User: What chemical problem does this site on a HEPN domain-containing protein from Micrococcales pose?

Target: MTRWATGAEQIMAMLTAGELEQVAPSPQNAARLLAEADRHLRSAALLGPDDPAGAYDMLYAAARKAMAAALAVQGLRATSKGGHLAVQDAVTHQLGATGSVVRPFGRLRRTRNDADYPRLDSPELTVEDVHEDLPKARQIVSAMTALLPHLAPWR

Starting binder: MLEELFEKIEEDLSEFEQELVLFLISVKIFDEFDDDFDDEDREERRSDLKEQFKSIMKRLVKLIALIYRFLGESDFSDFERFFERR

Computed backbone of the complex, before any changes:
Amino acid sequence: MTRWATGAEQIMAMLTAGELEQVAPSPQNAARLLAEADRHLRSAALLGPDDPAGAYDMLYAAARKAMAAALAVQGLRATSKGGHLAVQDAVTHQLGATGSVVRPFGRLRRTRNDADYPRLDSPELTVEDVHEDLPKARQIVSAMTALLPHLAPWR
Amino acid sequence: MLEELFEKIEEDLSEFEQELVLFLISVKIFDEFDDDFDDEDREERRSDLKEQFKSIMKRLVKLIALIYRFLGESDFSDFERFFERR
């Protein structure tokens, strides 16, 4: 199986910029990340009424880990310089021009950041916010799960 | 020139397959989660699928033309050489 061609120039640019790094490709680590993502989704659904902010952190973590799994199977990993944005950017480039299946991640990230760093007039997260955004995280996890078998080591 | 044409077919086939995988994943995922998103999200998804389909069709047409040229320029001996080693 050849290297994933979509977004290859952008991935090379991220590697050159130090936002991504090459590591040993790990299907095992990718499977672990997806299993963790699935557990986070279940936890978020259960925790939502009692701790909406904690549940939202779980939604965000699930989506991020699913995208990281897609990178891990290829031997790609975001560096500290690239952070969580590099995970999203790399996967978005590899999904092509539409990137629609992971596009909701940006909203998940912004909502989680606002909850972690509230301003004086910021509204608190509610169970309704968790319920509204849970499908967005599930979509990302499902998409990465479906994509994983089609990805090959980055060379 | 026959070797170069075959290599081009292999490259274009690989890219076509990857875009097709992405399209099929998008169709499956958007169908699975259709009821969970509002009308604005649904319209964006339809626009994205339309773009993906156009791109796939353009690649398919190009690929068909390349394969047709390859078949027209090759004989049975060439066919065995290129495919039996794969």
């Amino acid at each position: 199986m050849t290297r994933w061609a979509t977004g290859a120039e952008q991935i090379m640019a991220m590697l050159t910029a130090g936002e991504l790094e090459q590591v040993a490709p790990s299907p095992q680590n990718a499977a672990r990340l997806l299993a963790e993502a699935d557990r986070h989704l279940r936890s978020a659904a259960l925790l939502g009424p009692d701790d909406p902010a904690g549940a939202y952190d779980m939604l965000y973590a699930a989506a991020r880990k699913a995208m990281a799994a897609a990178l891990a199977v290829q031997g790609l990993r975001a560096t500290s310089k690239g952070g969580h944005l590099a995970v999203q950017d790399a996967v978005t480039h590899q999904l092509g021009a539409t990137g629609s299946v992971v596009r909701p991640f940006g909203r998940l990230r912004r909502t989680r950041n606002d909850a972690d760093y509230p301003r004086l007039d910021s509204p608190e997260l509610t169970v309704e916010d968790v319920h509204e955004d849970l499908p967005k995280a599930r979509q990302i996890v499902s998409a990465m799960t479906a994509l994983l078998p089609h990805l090959a080591p980055w060379r | 020139m026959l070797e170069e044409l075959f290599e081009k077919i292999e490259e274009d086939l690989s890219e076509f397959e990857q875009e097709l995988v992405l399209f099929l994943i998008s169709v499956k995922i958007f169908d699975e989660f259709d009821d969970d998103f509002d009308d604005e999200d649904r319209e964006e998804r339809r626009s994205d699928l339309k773009e993906q389909f156009k791109s796939i069709m353009k690649r398919l047409v190009k690929l068909i033309a390349l394969i047709y040229r390859f078949l027209g320029e090759s004989d049975f001996s060439d066919f065995e050489r290129f495919f039996e080693r794969r």

Expert: The site mixes nonpolar helical surface with charged side chains and loop backbone, so a binder must cover greasy patches without stranding polar groups. All structures and outcomes here are computed, with no experimental support.

User: With tyrosine in place of the binder's Val21 and aspartate in place of Ile25, is predicted binding better, worse or the same?

Expert: Far worse, with no reliable pose. In this first helix, Val21 meets the target's His150, and Ile25 its Ala143, Ala146 and Leu147. Burying a charge there is probably costly, though tyrosine may contribute.

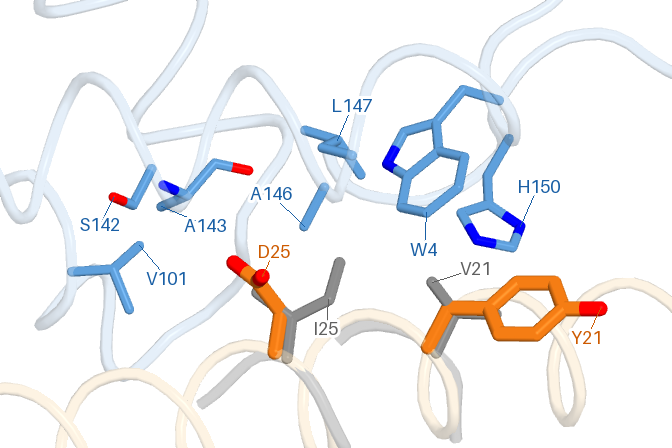
Tyr21 and Asp25 (orange) overlaid on the earlier pose, with old side chains gray and target residues, including Ala146, Leu147 and His150, blue. Only one of the repeated predictions is pictured each time, with dashes for its possible hydrogen bonds; the text follows the consensus of the predictions, so the two can differ.

User: Does lysine in place of Glu17 undermine the parent sequence?

Expert: No, it improves predicted binding and is carried forward. Neither residue steadily touches the target, so contacts don't explain the gain.

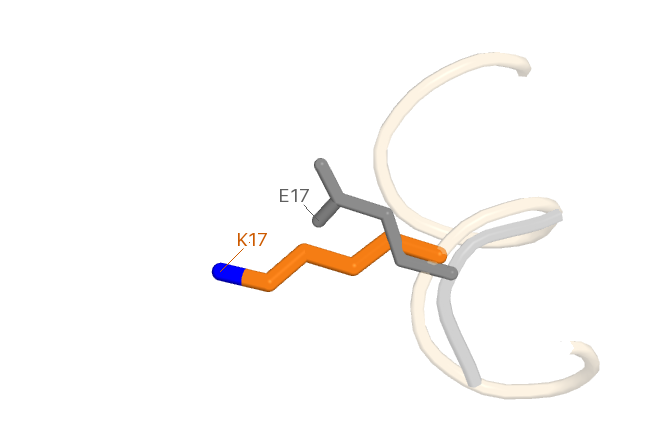
Lysine in place of Glu17, with no target residue close enough to draw.

User: Does asparagine in place of Leu22 make a stronger binder?

Expert: No, a much weaker one is predicted. Asparagine keeps leucine's contacts with the target's Trp4 and Leu95 and adds hydrogen bonds to the Gln94 and Leu95 backbone. These apparently cannot replace leucine's nonpolar fit.

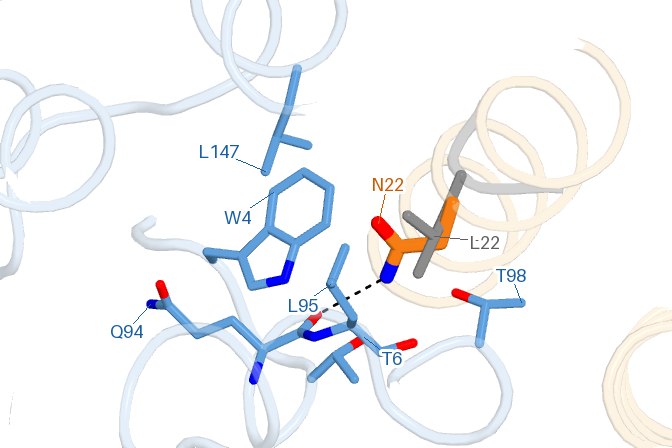
Asparagine in place of Leu22, near the target's Trp4, Gln94 and Leu95.

User: Is binding impaired by methionine in place of both Leu22 and Glu32?

Expert: Yes, the prediction worsens. Met22 reaches beyond the target's Trp4 and Leu95 to Thr98 and Leu147, while position 32 only grazes its Ser142 either way. Leucine's shape may matter, but the mutations aren't separated.

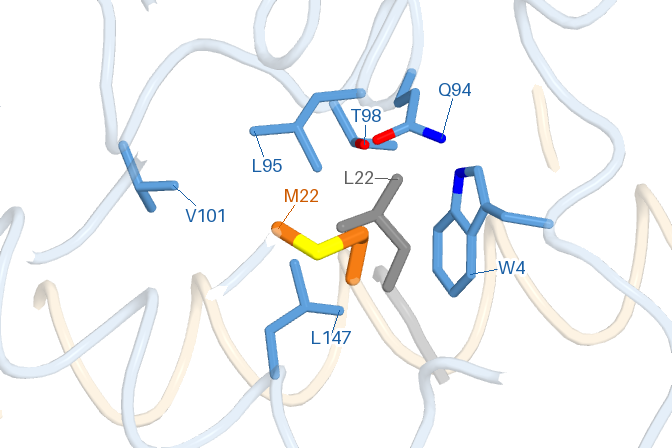
Methionine in place of Leu22, near the target's Trp4, Leu95, Thr98 and Leu147.

User: Is leucine in place of Asp36 an upgrade?

Expert: No, a predicted sideways move, so the parent stays. Leucine keeps the target's Pro135 and adds Lys136 and Gln139, but the binder's Phe37 loses Lys136, perhaps offsetting that.

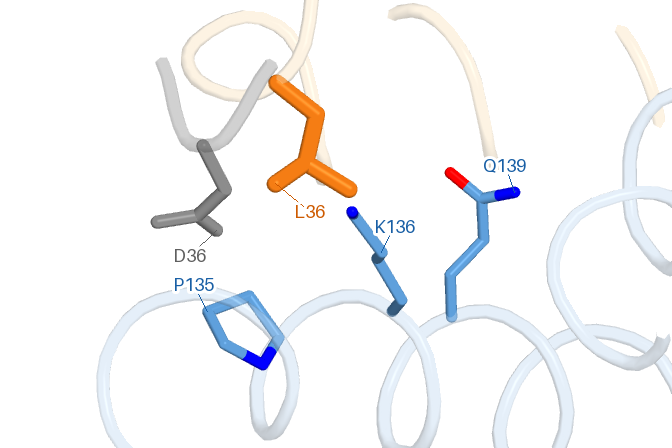
Leucine in place of Asp36, near the target's Pro135, Lys136 and Gln139.

User: How does the next trial compare, with asparagine in place of Phe30 and tyrosine in place of Phe33?

Expert: Predicted binding is worse. Position 30 loses the target's Val101. Tyr33 hydrogen-bonds to the target's Arg138 backbone and retains Gln139, but loses Ser142. Reduced nonpolar coverage at either position could be responsible.

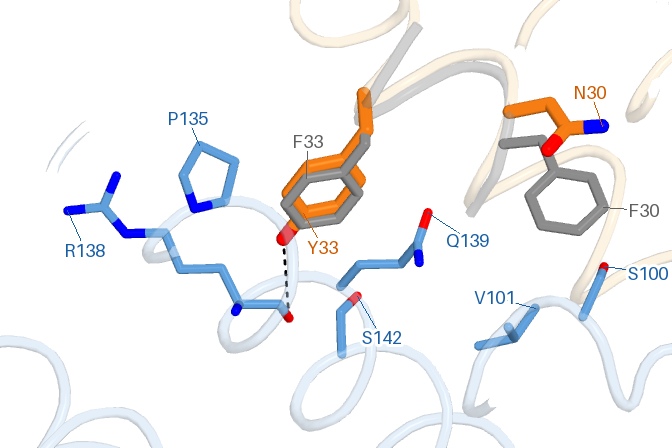
Asn30 and Tyr33, near the target's Val101, Arg138, Gln139 and Ser142.

User: Do tryptophan in place of Gln18 and leucine in place of Phe33 undermine the parent?

Expert: Yes, severely, in the prediction. Trp18 gives up hydrogen bonds to the target's Arg3 and Ala5 backbone, reaching Gln94 and Leu147 instead, and the binder's Leu22 loses the target's Trp4. Leu33 loses the target's Ser142. The bulky ring may disrupt the loop contacts, though it isn't tested alone.

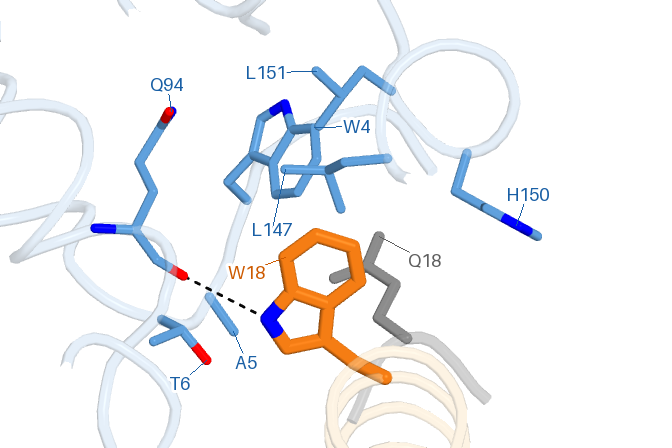
Tryptophan in place of Gln18, near the target's Trp4, Gln94 and Leu147.

User: Is binding stronger with methionine in place of Val21 and tyrosine in place of Phe37?

Expert: No, it is predicted to be weaker. Met21 adds the target's Trp4 and Leu147 to His150. Tyr37, in the binder's loop, trades packing against the target's Lys136 and Gln139 for a hydrogen bond to Gln139. Either mutation could account for the decline.

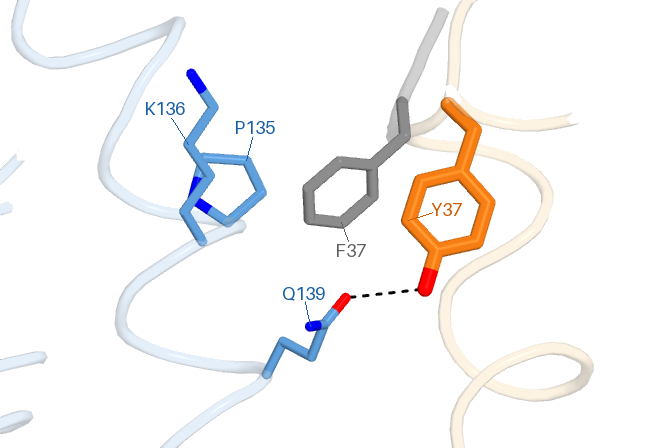
Tyrosine in place of Phe37, near the target's Lys136 and Gln139.

User: Do alanine in place of Ile25 and aspartate in place of Glu44 impair binding?

Expert: Yes, the prediction is far worse and yields no dependable pose. Ile25 covers the target's Ala146 and Leu147, while Glu44, in the second helix, forms a salt bridge with its Arg103. Shorter side chains may fall short of either.

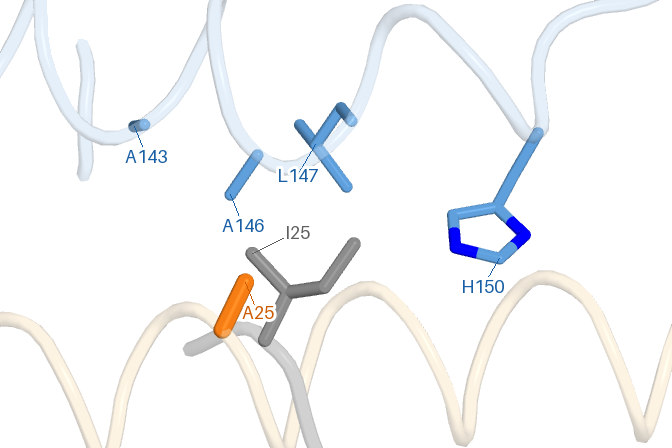
Alanine in place of Ile25, with the target's Ala143, Ala146 and Leu147.

User: Are glutamate in place of Gln18 and tyrosine in place of Asp36 an upgrade?

Expert: Yes, a predicted upgrade, and both join the parent. Glu18 stays against the target's Trp4 and keeps the Ala5 backbone bond, exchanging Arg3 for the backbone and side chain of Thr6. A carboxylate suits backbone NH and hydroxyl donors, which may explain the gain, although Tyr36, still against the target's Pro135, could contribute.

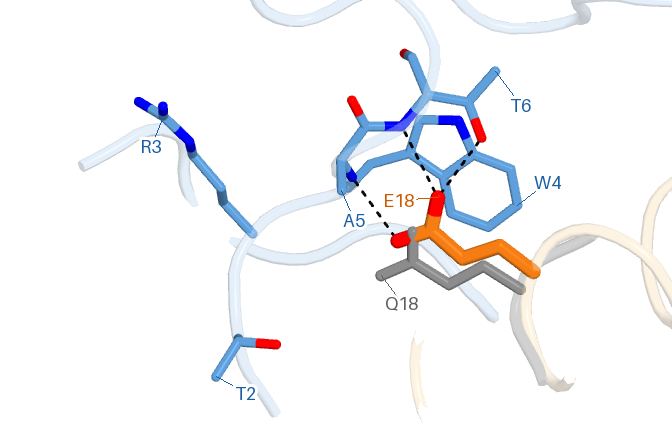
Glutamate in place of Gln18, near the target's Trp4, Ala5 and Thr6.

User: Are glutamine in place of Glu15 and alanine in place of Gln52 better, worse or the same?

Expert: Better, as computed, and both are kept. Position 15 goes from no steady contact to brushing the target's Ala5. Ala52 loses a hydrogen bond to the target's Thr98 and only skims Ala97 and Thr98. Meanwhile the binder's Phe30 and Phe37 gain the target's Val101 and Pro104, respectively, so the binder may settle more favorably.

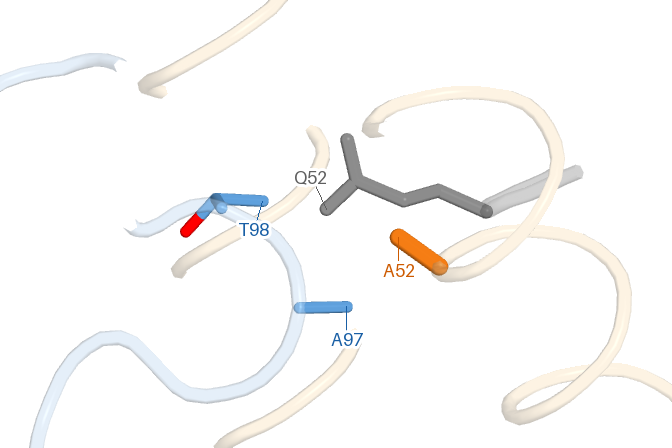
Alanine in place of Gln52, near the target's Ala97 and Thr98.

User: Do histidine in place of Leu22 and glutamate in place of Tyr36 undermine that parent?

Expert: Yes, predicted binding falls sharply. His22 loses the target's Trp4, shifts toward Gly99 and Val101, and hydrogen-bonds to Thr98 and the Leu95 backbone. Glu36 still meets the target's Pro135. This fits a preference for leucine at 22, without clearing Glu36.

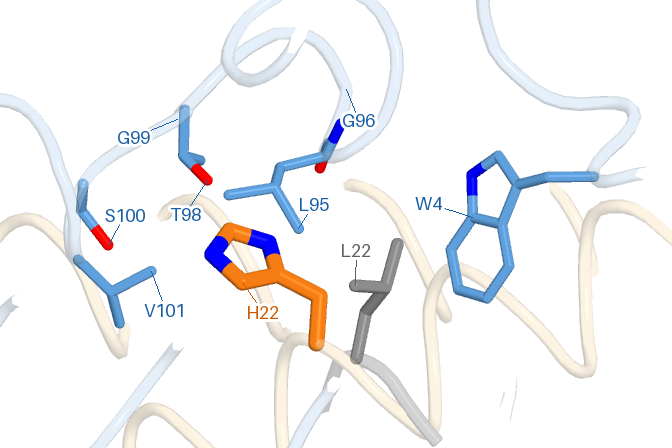
Histidine in place of Leu22, near the target's Trp4, Leu95 and Thr98.

User: Do asparagine in place of Ser14 and lysine in place of Leu60 strengthen binding?

Expert: No, it is predicted to bind about as well, and the parent stays. Asn14 brushes the target's Thr2, as serine does, plus Ala5. Position 60, in the second helix, makes no lasting target contact either way.

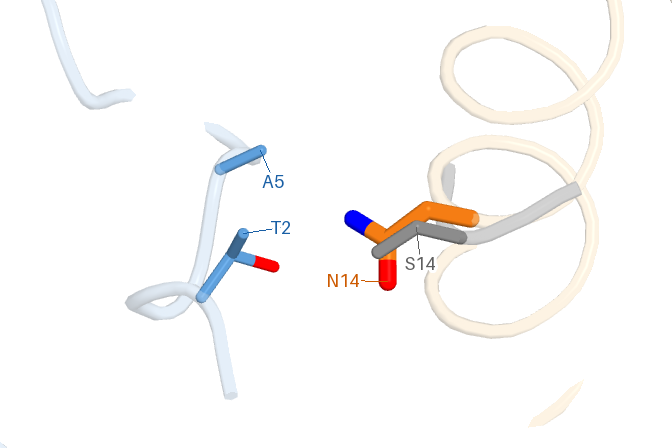
Asparagine in place of Ser14, near the target's Thr2 and Ala5.

User: Is binding impaired by aspartate in place of Glu18?

Expert: No, predicted binding is preserved, though Glu18 stays. Aspartate makes the same hydrogen bonds to the target's Ala5 and Thr6, suggesting that the carboxylate matters more than its reach.

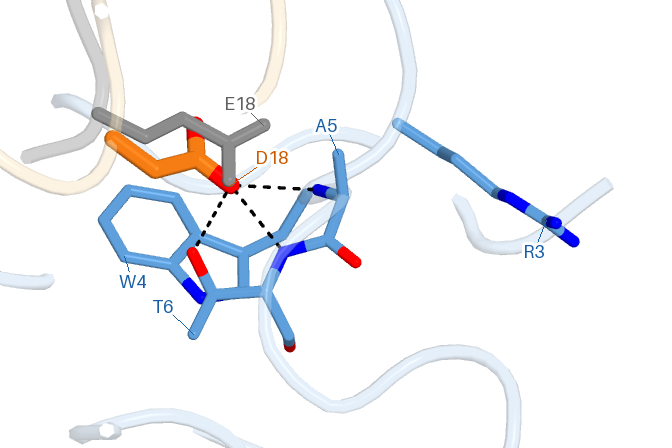
Aspartate in place of Glu18, near the target's Trp4, Ala5 and Thr6.

User: Is aspartate in place of Glu18 an upgrade alongside tryptophan in place of Phe37?

Expert: No, a predicted downgrade. Asp18 behaves as before and is neutral alone, which points to Trp37. Yet tryptophan keeps the target's Pro104, Lys136 and Gln139 and adds a hydrogen bond to Gln139, so contacts don't explain the loss.

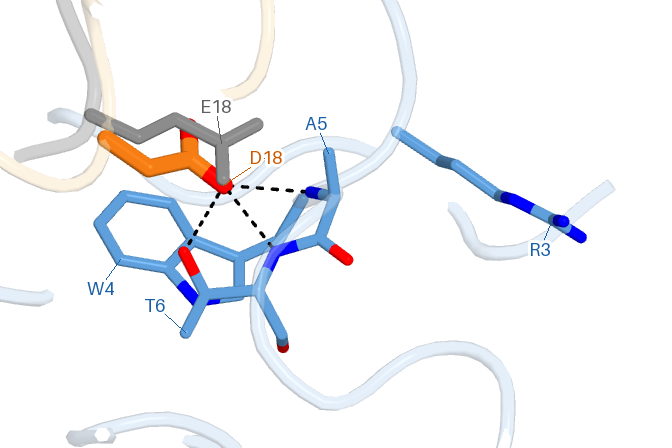
Aspartate in place of Glu18, beside the target's loop from Arg3 to Thr6.

User: How does asparagine in place of Ser14 compare on its own?

Expert: About the same in the prediction, and it isn't kept. Light contact with the target's Thr2 becomes a hydrogen bond, perhaps too exposed to water to matter.

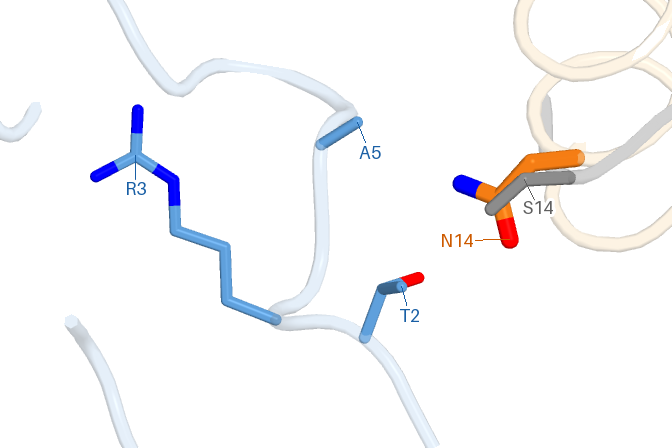
Asparagine in place of Ser14, near the target's Thr2, Arg3 and Ala5.

User: Which design comes out best?

Expert: The one carrying Gln15, Lys17, Glu18, Tyr36 and Ala52, predicted to be far better than the start, with a confident interface.

Final binder: MLEELFEKIEEDLSQFKEELVLFLISVKIFDEFDDYFDDEDREERRSDLKEAFKSIMKRLVKLIALIYRFLGESDFSDFERFFERR

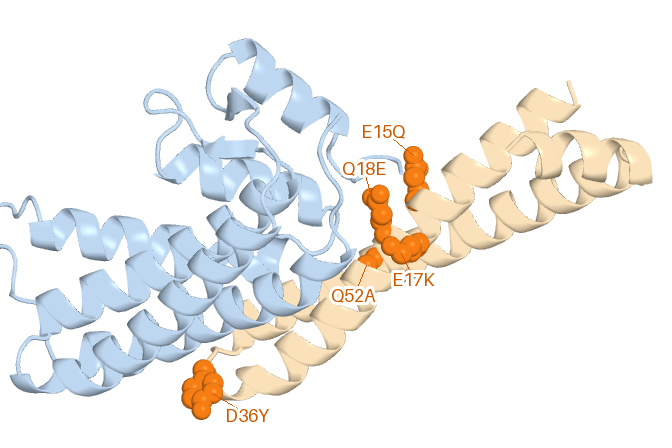
The final complex, with the target pale blue, the binder pale orange and mutated side chains as orange spheres.

User: What does this target want from a binder?

Expert: The predictions favor nonpolar side chains along the first helix: Leu22 against the target's Trp4 and Leu95, Ile25 against its Ala146 and Leu147, and Val21 and Ile29 alongside. They also favor keeping phenylalanine at 30, 33 and 37, by the target's Val101, Arg138 and Pro104, respectively, though much of this evidence comes from paired mutations.

Around that core, the favored design has a carboxylate at 18 for the target's Ala5 and Thr6, and keeps Glu44, Arg45 and Asp48 for its Arg103, Gln139 and Ser100. Lysine at 17 is favored for unclear reasons. The predictions discourage polar residues at 22, a small or charged residue at 25, bulk at 18 and larger rings at 37, and an added hydrogen bond rarely appears to repay disturbed packing.